The target is the molecular chaperone DnaJ from Variovorax, possibly a single domain of it.

Target sequence: MLPRAMPALLLAILCESGAHAQQLPADAPPSQENTIGYASPEDALKALQAKPGVNIREENDWFVIDDASEKTLWSIATPRHAVYPTAVKRTLVQEKEKEKIDIRMQVLCGADKALCDDLVEQFRKVNAGLAESLNRKR

Starting nanobody, numbered sequentially along the chain: EVQLLESGGGEVQPGGSLRLSCAASGFTFSEYWMHWYRQAPGKQREWVSTITFRGRTAYAESVKGRFTISRDNAKNTLYLQMSSLRAEDTAVYYCARDKNSPYLPRVWGQGTLVTVKP

This is the structural model for those sequences.
Amino acid sequence: MLPRAMPALLLAILCESGAHAQQLPADAPPSQENTIGYASPEDALKALQAKPGVNIREENDWFVIDDASEKTLWSIATPRHAVYPTAVKRTLVQEKEKEKIDIRMQVLCGADKALCDDLVEQFRKVNAGLAESLNRKR
Amino acid sequence: EVQLLESGGGEVQPGGSLRLSCAASGFTFSEYWMHWYRQAPGKQREWVSTITFRGRTAYAESVKGRFTISRDNAKNTLYLQMSSLRAEDTAVYYCARDKNSPYLPRVWGQGTLVTVKP
């Protein structure tokens, strides 16, 4: 019987027998805030493709997916991208009382850890600049 | 103007080595991810290797252990060291600049031909 709430990173592994494929070392932040809501980038893509009202296009080897009903923009790497398989979920959130717009980001990255870390850093810089620009206009 | 200029292609025997270069200008080279892609006659363009703005590298399975990507930010130059070349490595090799944004277009070089004689 497997403990489901173990904070040990063993719970991030779908398979204990996948040998030592401890596939999610600590390259993701705390578990609940970092889930994209799907088990894999492919599962996210399939679900979004089936969702009414979602716009999907391909740009620069990313599937770019606009889910306006959730105020969410997805970037899902195509197989031609170096970081495949990866999904980046970005949601616009407005802090209460109209003071700040922020971008909440969740990433599931299946590339090498070092490459995933650099991808996350790049997105964080882009998001910080965008958020600052949006708040300056206000 | 943003430019990428590849060089170093040529003919080589199987098992041989070549070093490709990609000279970059018109942008802050150190801030970008750089890629090598290749396209064999009659085939779709395929990804070969990537180096991030921090120097982290990734390779297509077909070239791992034989190809090494590197960059020299002081010279604004990307490199691909190819060794143990095989006939299936014959292709036009392209470098590309990328910031992992669907809204900033990638910039591509014109390519350099690598031919591995059968």
């Amino acid at each position: 019987m497997l403990p489901r709430a173990m904070p040990a990173l063993l719970l991030a592994i779908l398979c204990e027998s996948g040998a030592h494929a401890q596939q999610l070392p600590a390259d993701a932040p705390p578990s609940q805030e970092n889930t994209i809501g799907y088990a894999s980038p492919e599962d996210a893509l399939k679900a979004l493709q089936a969702k009414p009202g979602v716009n999907i296009r391909e740009e620069n080897d990313w599937f770019v997916i606009d889910d306006a009903s959730e105020k969410t923009l997805w970037s899902i790497a195509t197989p031609r991208h170096a970081v495949y398989p990866t999904a980046v979920k970005r949601t616009l959130v407005q802090e209460k009382e109209k003071e700040k717009i922020d971008i909440r980001m969740q990433v599931l990255c299946g590339a090498d850890k070092a490459l995933c870390d650099d991808l996350v850093e790049q997105f964080r810089k882009v998001n910080a600049g965008l958020a600052e620009s949006l708040n300056r206009k206000r | 103007e943003v430019q990428l200029l590849e060089s170093g292609g040529g003919e080589v025997q199987p098992g041989g080595s070549l070093r490709l270069s990609c000279a970059a200008s018109g942008f802050t080279f150190s801030e970008y991810w750089m890629h090598w892609y290749r396209q064999a006659p009659g085939k779709q363009r395929e990804w070969v290797s990537t180096i991030t703005f921090r120097g982290r590298t990734a390779y297509a399975e077909s070239v791992k252990g034989r190809f090494t990507i590197s960059r020299d930010n002081a010279k604004n130059t990307l490199y691909l060291q190819m060794s143990s070349l095989r006939a299936e490595d014959t292709a036009v090799y392209y470098c590309a600049r990328d910031k992992n944004s669907p809204y900033l277009p990638r910039v591509w070089g014109q390519g350099t031909l690598v031919t591995v004689k059968p």

All structures here are computed models, and every binding outcome is predicted from them rather than measured.

Step 1 applies R56L/Y103R to the starting binder, and predicted binding is weaker. In CDR2, leucine keeps the arginine's packing against target A114 and D118. In CDR3, Y103 rests on target V64 and L73, whereas R103 finds no stable partner. That lost packing may be the cost, though the two substitutions are not separated.

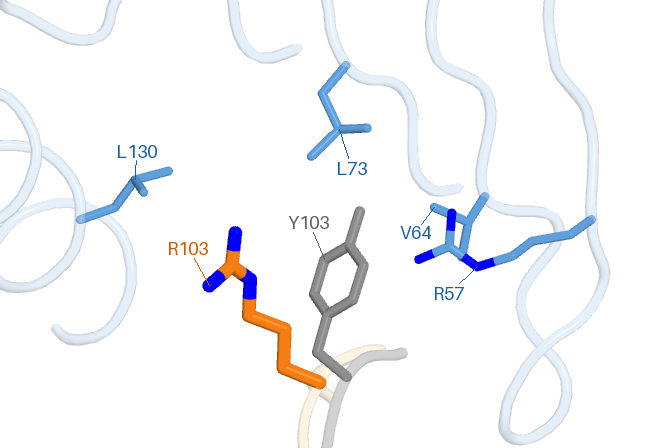
Y103R near target R57, V64 and L73, with the old side chain gray, the new one orange and target residues blue. The close-ups each come from a single predicted structure, whose polar contacts are dashed; only those that persist from model to model count as bonds in the text.

Step 2, R56L/P105E, is computed to be unfavorable, so the start remains the current lead. L56 now reaches only target A114. In CDR3, P105 grazes target N60, while E105 makes no lasting contact. Binder S101 also loses its backbone hydrogen bond to N60, perhaps because removing proline loosens the loop.

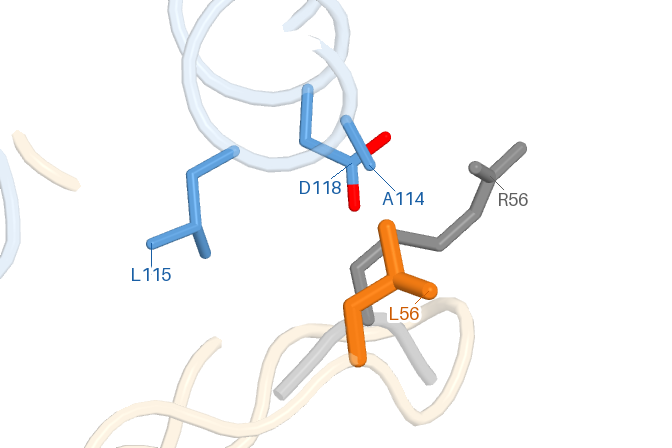
R56L beside target A114, L115 and D118.

Step 3, R54P/N100S, leaves predicted binding about the same and is not kept. Proline gives up the CDR2 salt bridges to target D118 and E121, and serine loses the CDR3 hydrogen bond to target H81. New contacts may compensate, including binder W47 against target L115 and a backbone hydrogen bond from binder P102 to target N60.

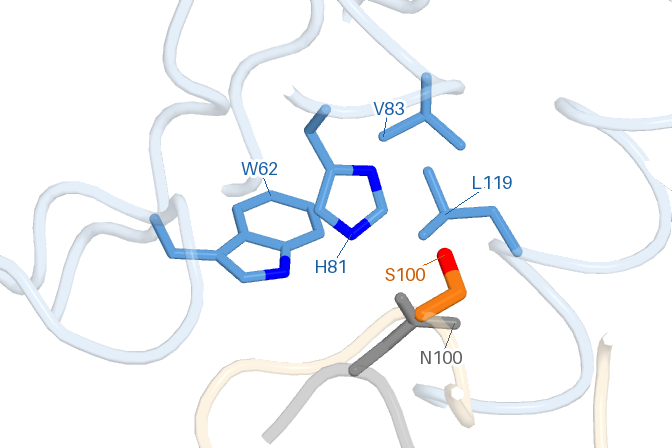
N100S among target W62, H81, V83 and L119.

Step 4 introduces W33S/Y103E, and the modelled interaction gets stronger, making this the current lead. In CDR1, serine exchanges tryptophan's broad packing on target V83, L115, D118 and L119 for a hydrogen bond to D118. Position 103 leaves target V64 and L73 and forms a salt bridge with target R90. That nearby positive charge plausibly suits glutamate better than the arginine of step 1, but this pair alone cannot show which substitution helps.

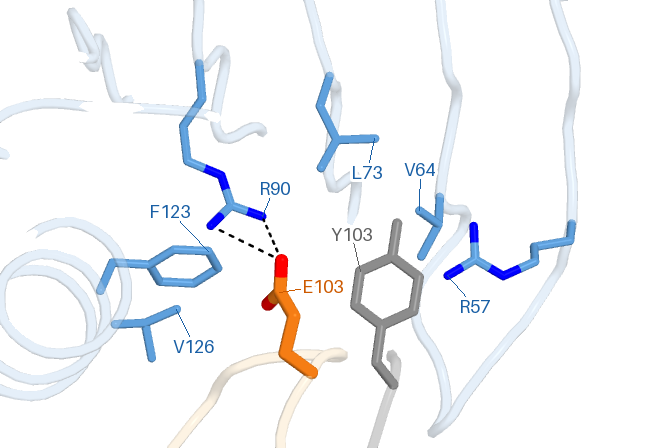
Y103E with target V64, L73, R90 and V126.

Step 5, S101T, is neutral in the calculation and is set aside. In CDR3, S101 lies against target F123, and threonine, with its extra methyl group, also reaches Q122 and V126 on the same helix. The wider contact brings no clear predicted benefit here.

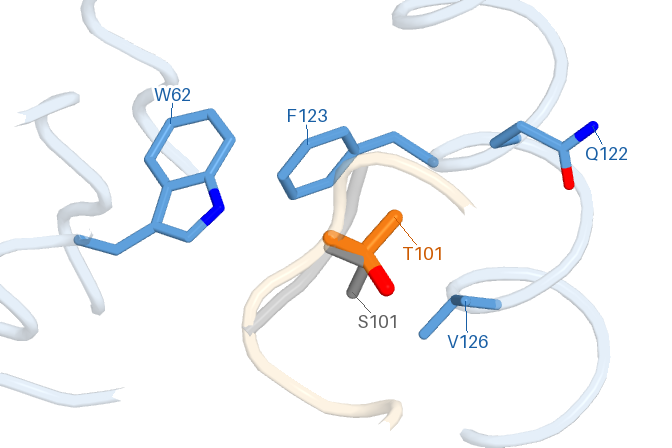
S101T near target W62, Q122, F123 and V126.

Step 6, H35R/T50Q, brings a large predicted loss. In the current lead, H35 in CDR1 just brushes target A82, and T50 in CDR2 sits against target L115. The variant cannot be placed reliably on the target, so there are no new contacts to interpret. The longer side chains may simply lack room.

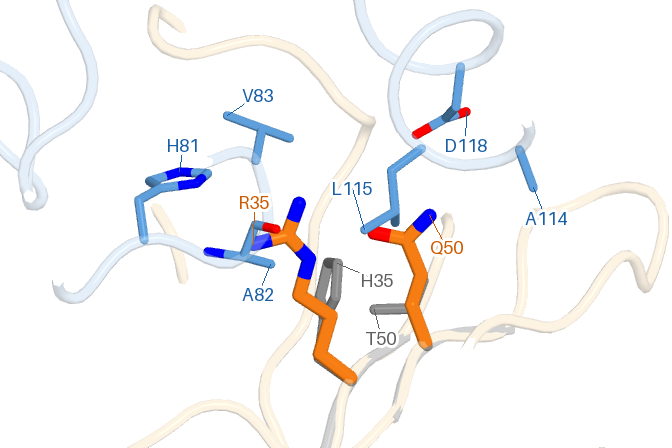
H35R/T50Q laid onto the earlier design's pose, near target H81, A82, V83 and L115.

Step 7, S33W, is favored by the calculation and carried forward. Serine's hydrogen bond to target D118 gives way to a ring that covers V83, L115, D118 and L119 and hydrogen-bonds to target Q122. Binder T52 also regains its hydrogen bond to D118. Burying this largely hydrophobic patch probably explains the gain. The current lead now differs from the start only by Y103E, which isolates that substitution as favorable.

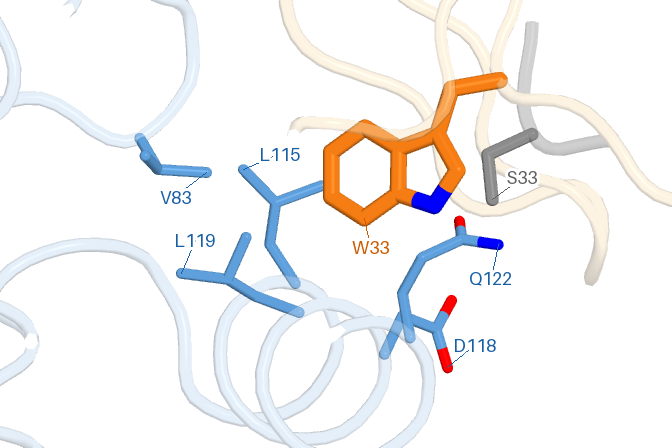
S33W against target V83, L115, D118, L119 and Q122.

With E103F in step 8, predicted binding is far weaker. Phenylalanine settles against target L73, much as the original tyrosine does, but the salt bridge to target R90 is gone. Charge pairing appears to be worth more here than aromatic packing.

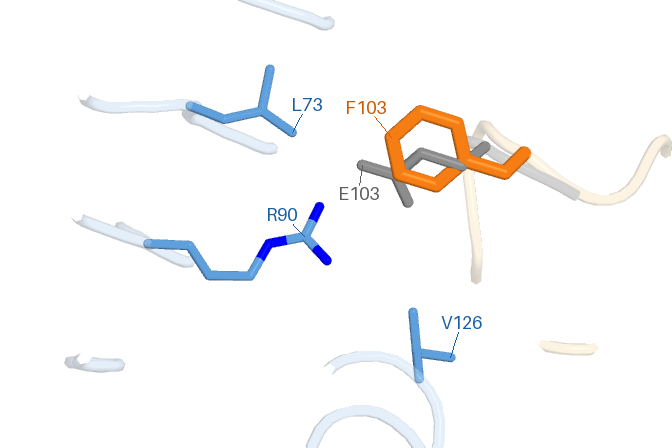
E103F near target L73, R90 and V126.

Step 9, T52Y, is strongly disfavored by the calculation. The small CDR2 threonine fits against target D118 and hydrogen-bonds to it. With tyrosine, no dependable binding arrangement emerges, possibly because the ring is too bulky so close to the target helix.

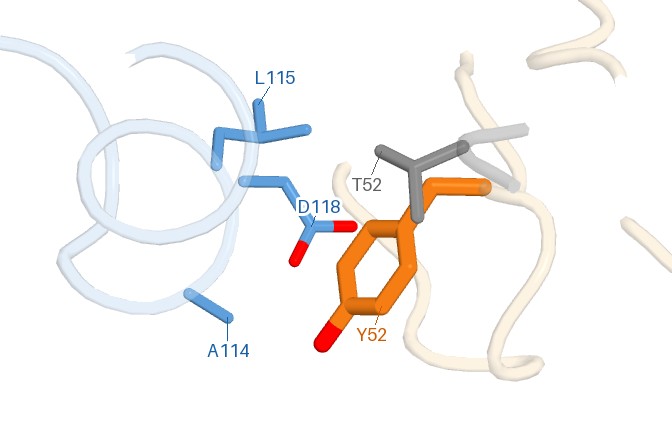
T52Y beside target A114, L115 and D118.

Step 10, N100G, gives a predicted gain and becomes the current lead. Asparagine hydrogen-bonds to target H81 and touches L119, whereas glycine bonds through its backbone to both target W62 and H81. Binder P102 gains contact with target E59, and framework W47 with target R80. Having no side chain may let CDR3 sit closer or bend in a way that asparagine and the serine of step 3 resist.

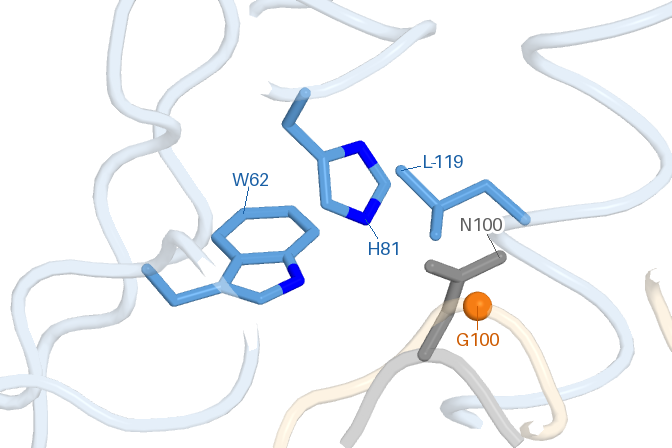
N100G with target W62, H81 and L119.

In step 11, T57G/R106S makes the modelled interaction much weaker. Binder position 57 has no stable target contact before or after. R106 in CDR3 forms a salt bridge with target D61 and a hydrogen bond to the N60 backbone, while serine only skims N60. Framework Y37 loses its hydrogen bond to D61 too. Releasing this target loop is the likelier cause, although glycine could also unsettle CDR2.

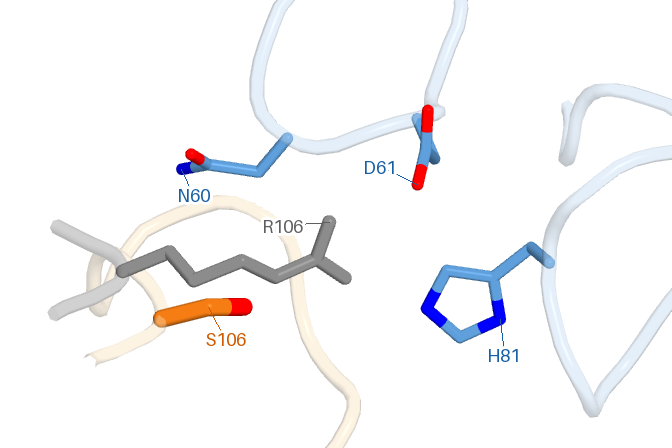
R106S near target N60, D61 and H81.

Step 12, P102K/R106A, is computed to be highly unfavorable. Binder P102 nestles among target E59, W62, V64 and F123, and lysine holds none of these contacts. A106 still touches target N60 but cannot pair with D61. The binder shifts on the target, and its G100 loses the bond to W62. Either substitution could be responsible.

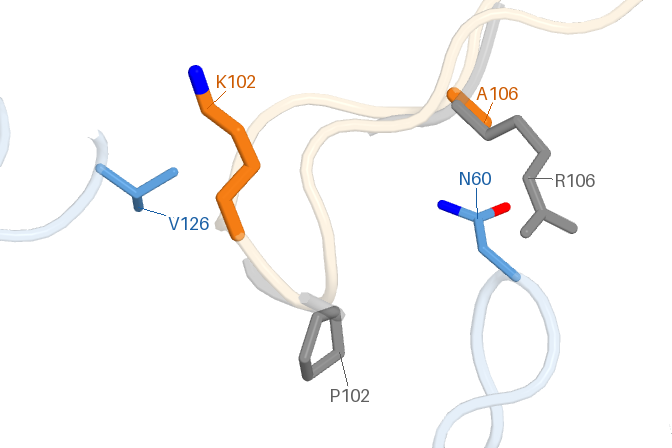
P102K/R106A near target N60 and V126, with the old binder laid onto the new pose.

Step 13 tries T52R, and predicted binding falls sharply. Arginine replaces threonine's hydrogen bond to target D118 with a salt bridge, bonds to the target A114 backbone and lies along L115. Elsewhere, however, binder Y37, W47 and T50 lose their respective contacts with target D61, R80 and A82. As with tyrosine, size may be the problem: accommodating a long side chain seems to disturb the neighboring interface.

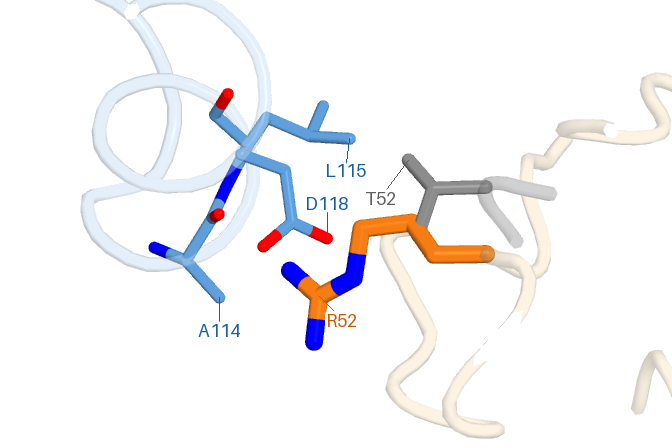
T52R beside target A114, L115 and D118.

Step 14, T50D/R56P, produces a large predicted loss. D50 still meets target A82, and P56 still meets target A114 and D118, but the arginine's salt bridge to D118 disappears and binder W33 slips off target L115. Burying an acid beside alanine or constraining CDR2 with proline could add to the cost.

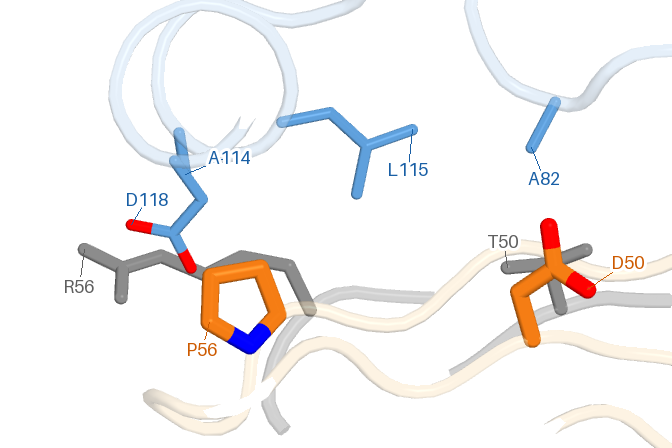
T50D/R56P with target A82, A114, L115 and D118.

Step 15 makes W33F/E103N, and the modelled interaction weakens greatly. The smaller ring touches target D118 and Q122 but no longer covers hydrophobic V83, L115 and L119. Neutral N103 stays against target V126 without the salt bridge to R90. Both losses agree with steps 7 and 8, though their shares are unknown.

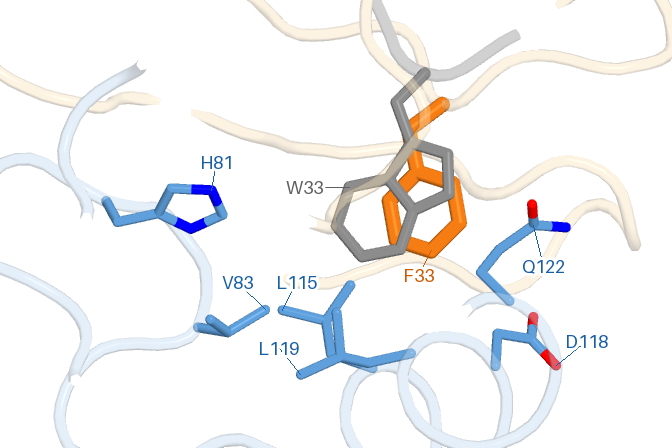
W33F near target V83, L115, D118, L119 and Q122.

With R56N/S101T in step 16, predicted binding is stronger, and both substitutions join the current lead. N56 stays against target A114 and swaps the salt bridge to D118 for a hydrogen bond. T101 keeps contact with target F123, packs against Q122 where serine hydrogen-bonds to it, and adds a backbone bond to target N60. S101T alone is neutral in step 5, but that binder has S33 and N100, so neither substitution can take sole credit.

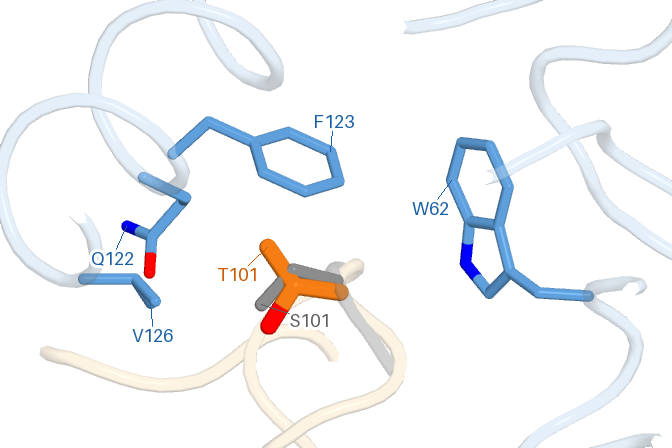
S101T among target W62, Q122, F123 and V126.

Step 17, T50K/A58F, is heavily disfavored by the calculation. Lysine retains threonine's contact with target A82, and F58 in CDR2 presses on target L115, which alanine hardly reaches. Yet binder Y37, W47 and T52 lose their respective contacts with target D61, R80 and L115. The pattern resembles step 13 and suggests that added bulk pries the framework from its partners.

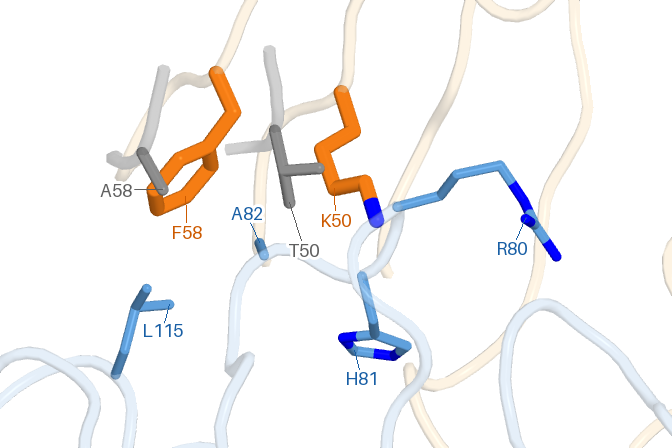
T50K/A58F near target R80, H81, A82 and L115.

The best design overall comes from step 16. It carries R56N/N100G/S101T/Y103E, its modelled interface is confident, and its predicted binding is far stronger than the start's.

Final sequence: EVQLLESGGGEVQPGGSLRLSCAASGFTFSEYWMHWYRQAPGKQREWVSTITFRGNTAYAESVKGRFTISRDNAKNTLYLQMSSLRAEDTAVYYCARDKGTPELPRVWGQGTLVTVKP

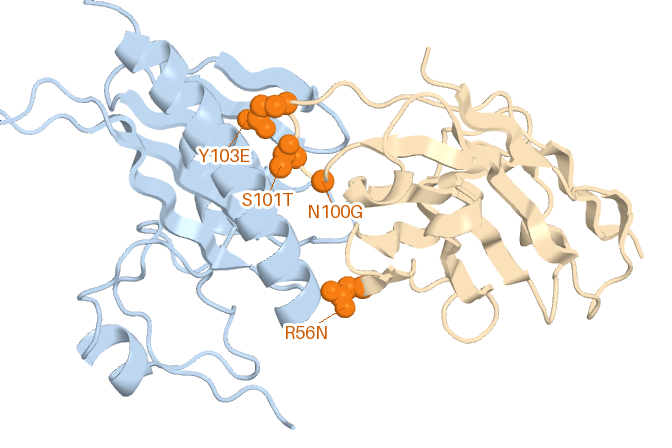
The whole final complex, with the target pale blue, the binder pale orange and the side chains that differ from the start as orange spheres.

The predictions favor a binder with tryptophan at 33 to cover the hydrophobic patch around target V83 and L119, glutamate at 103 to pair with target R90, and glycine at 100, whose backbone bonds to target W62 and H81. Each of these is supported by a single-substitution comparison. Paired substitutions suggest, less firmly, keeping binder P102 against target W62, V64 and F123, and binder R106 paired with target D61. Binder N56 and T101 are favored together, and small threonines suit positions 50 and 52, facing target A82 and D118.

The calculations disfavor bulky residues at 52, serine at 33 and phenylalanine at 103. Every variant with a longer or charged side chain at 50 also fares much worse, though always alongside another substitution. Above all, they warn against adding local contacts at the expense of the existing fit: variants that do so while loosening the hold of framework Y37 and W47 on target D61 and R80 are predicted to bind far more weakly.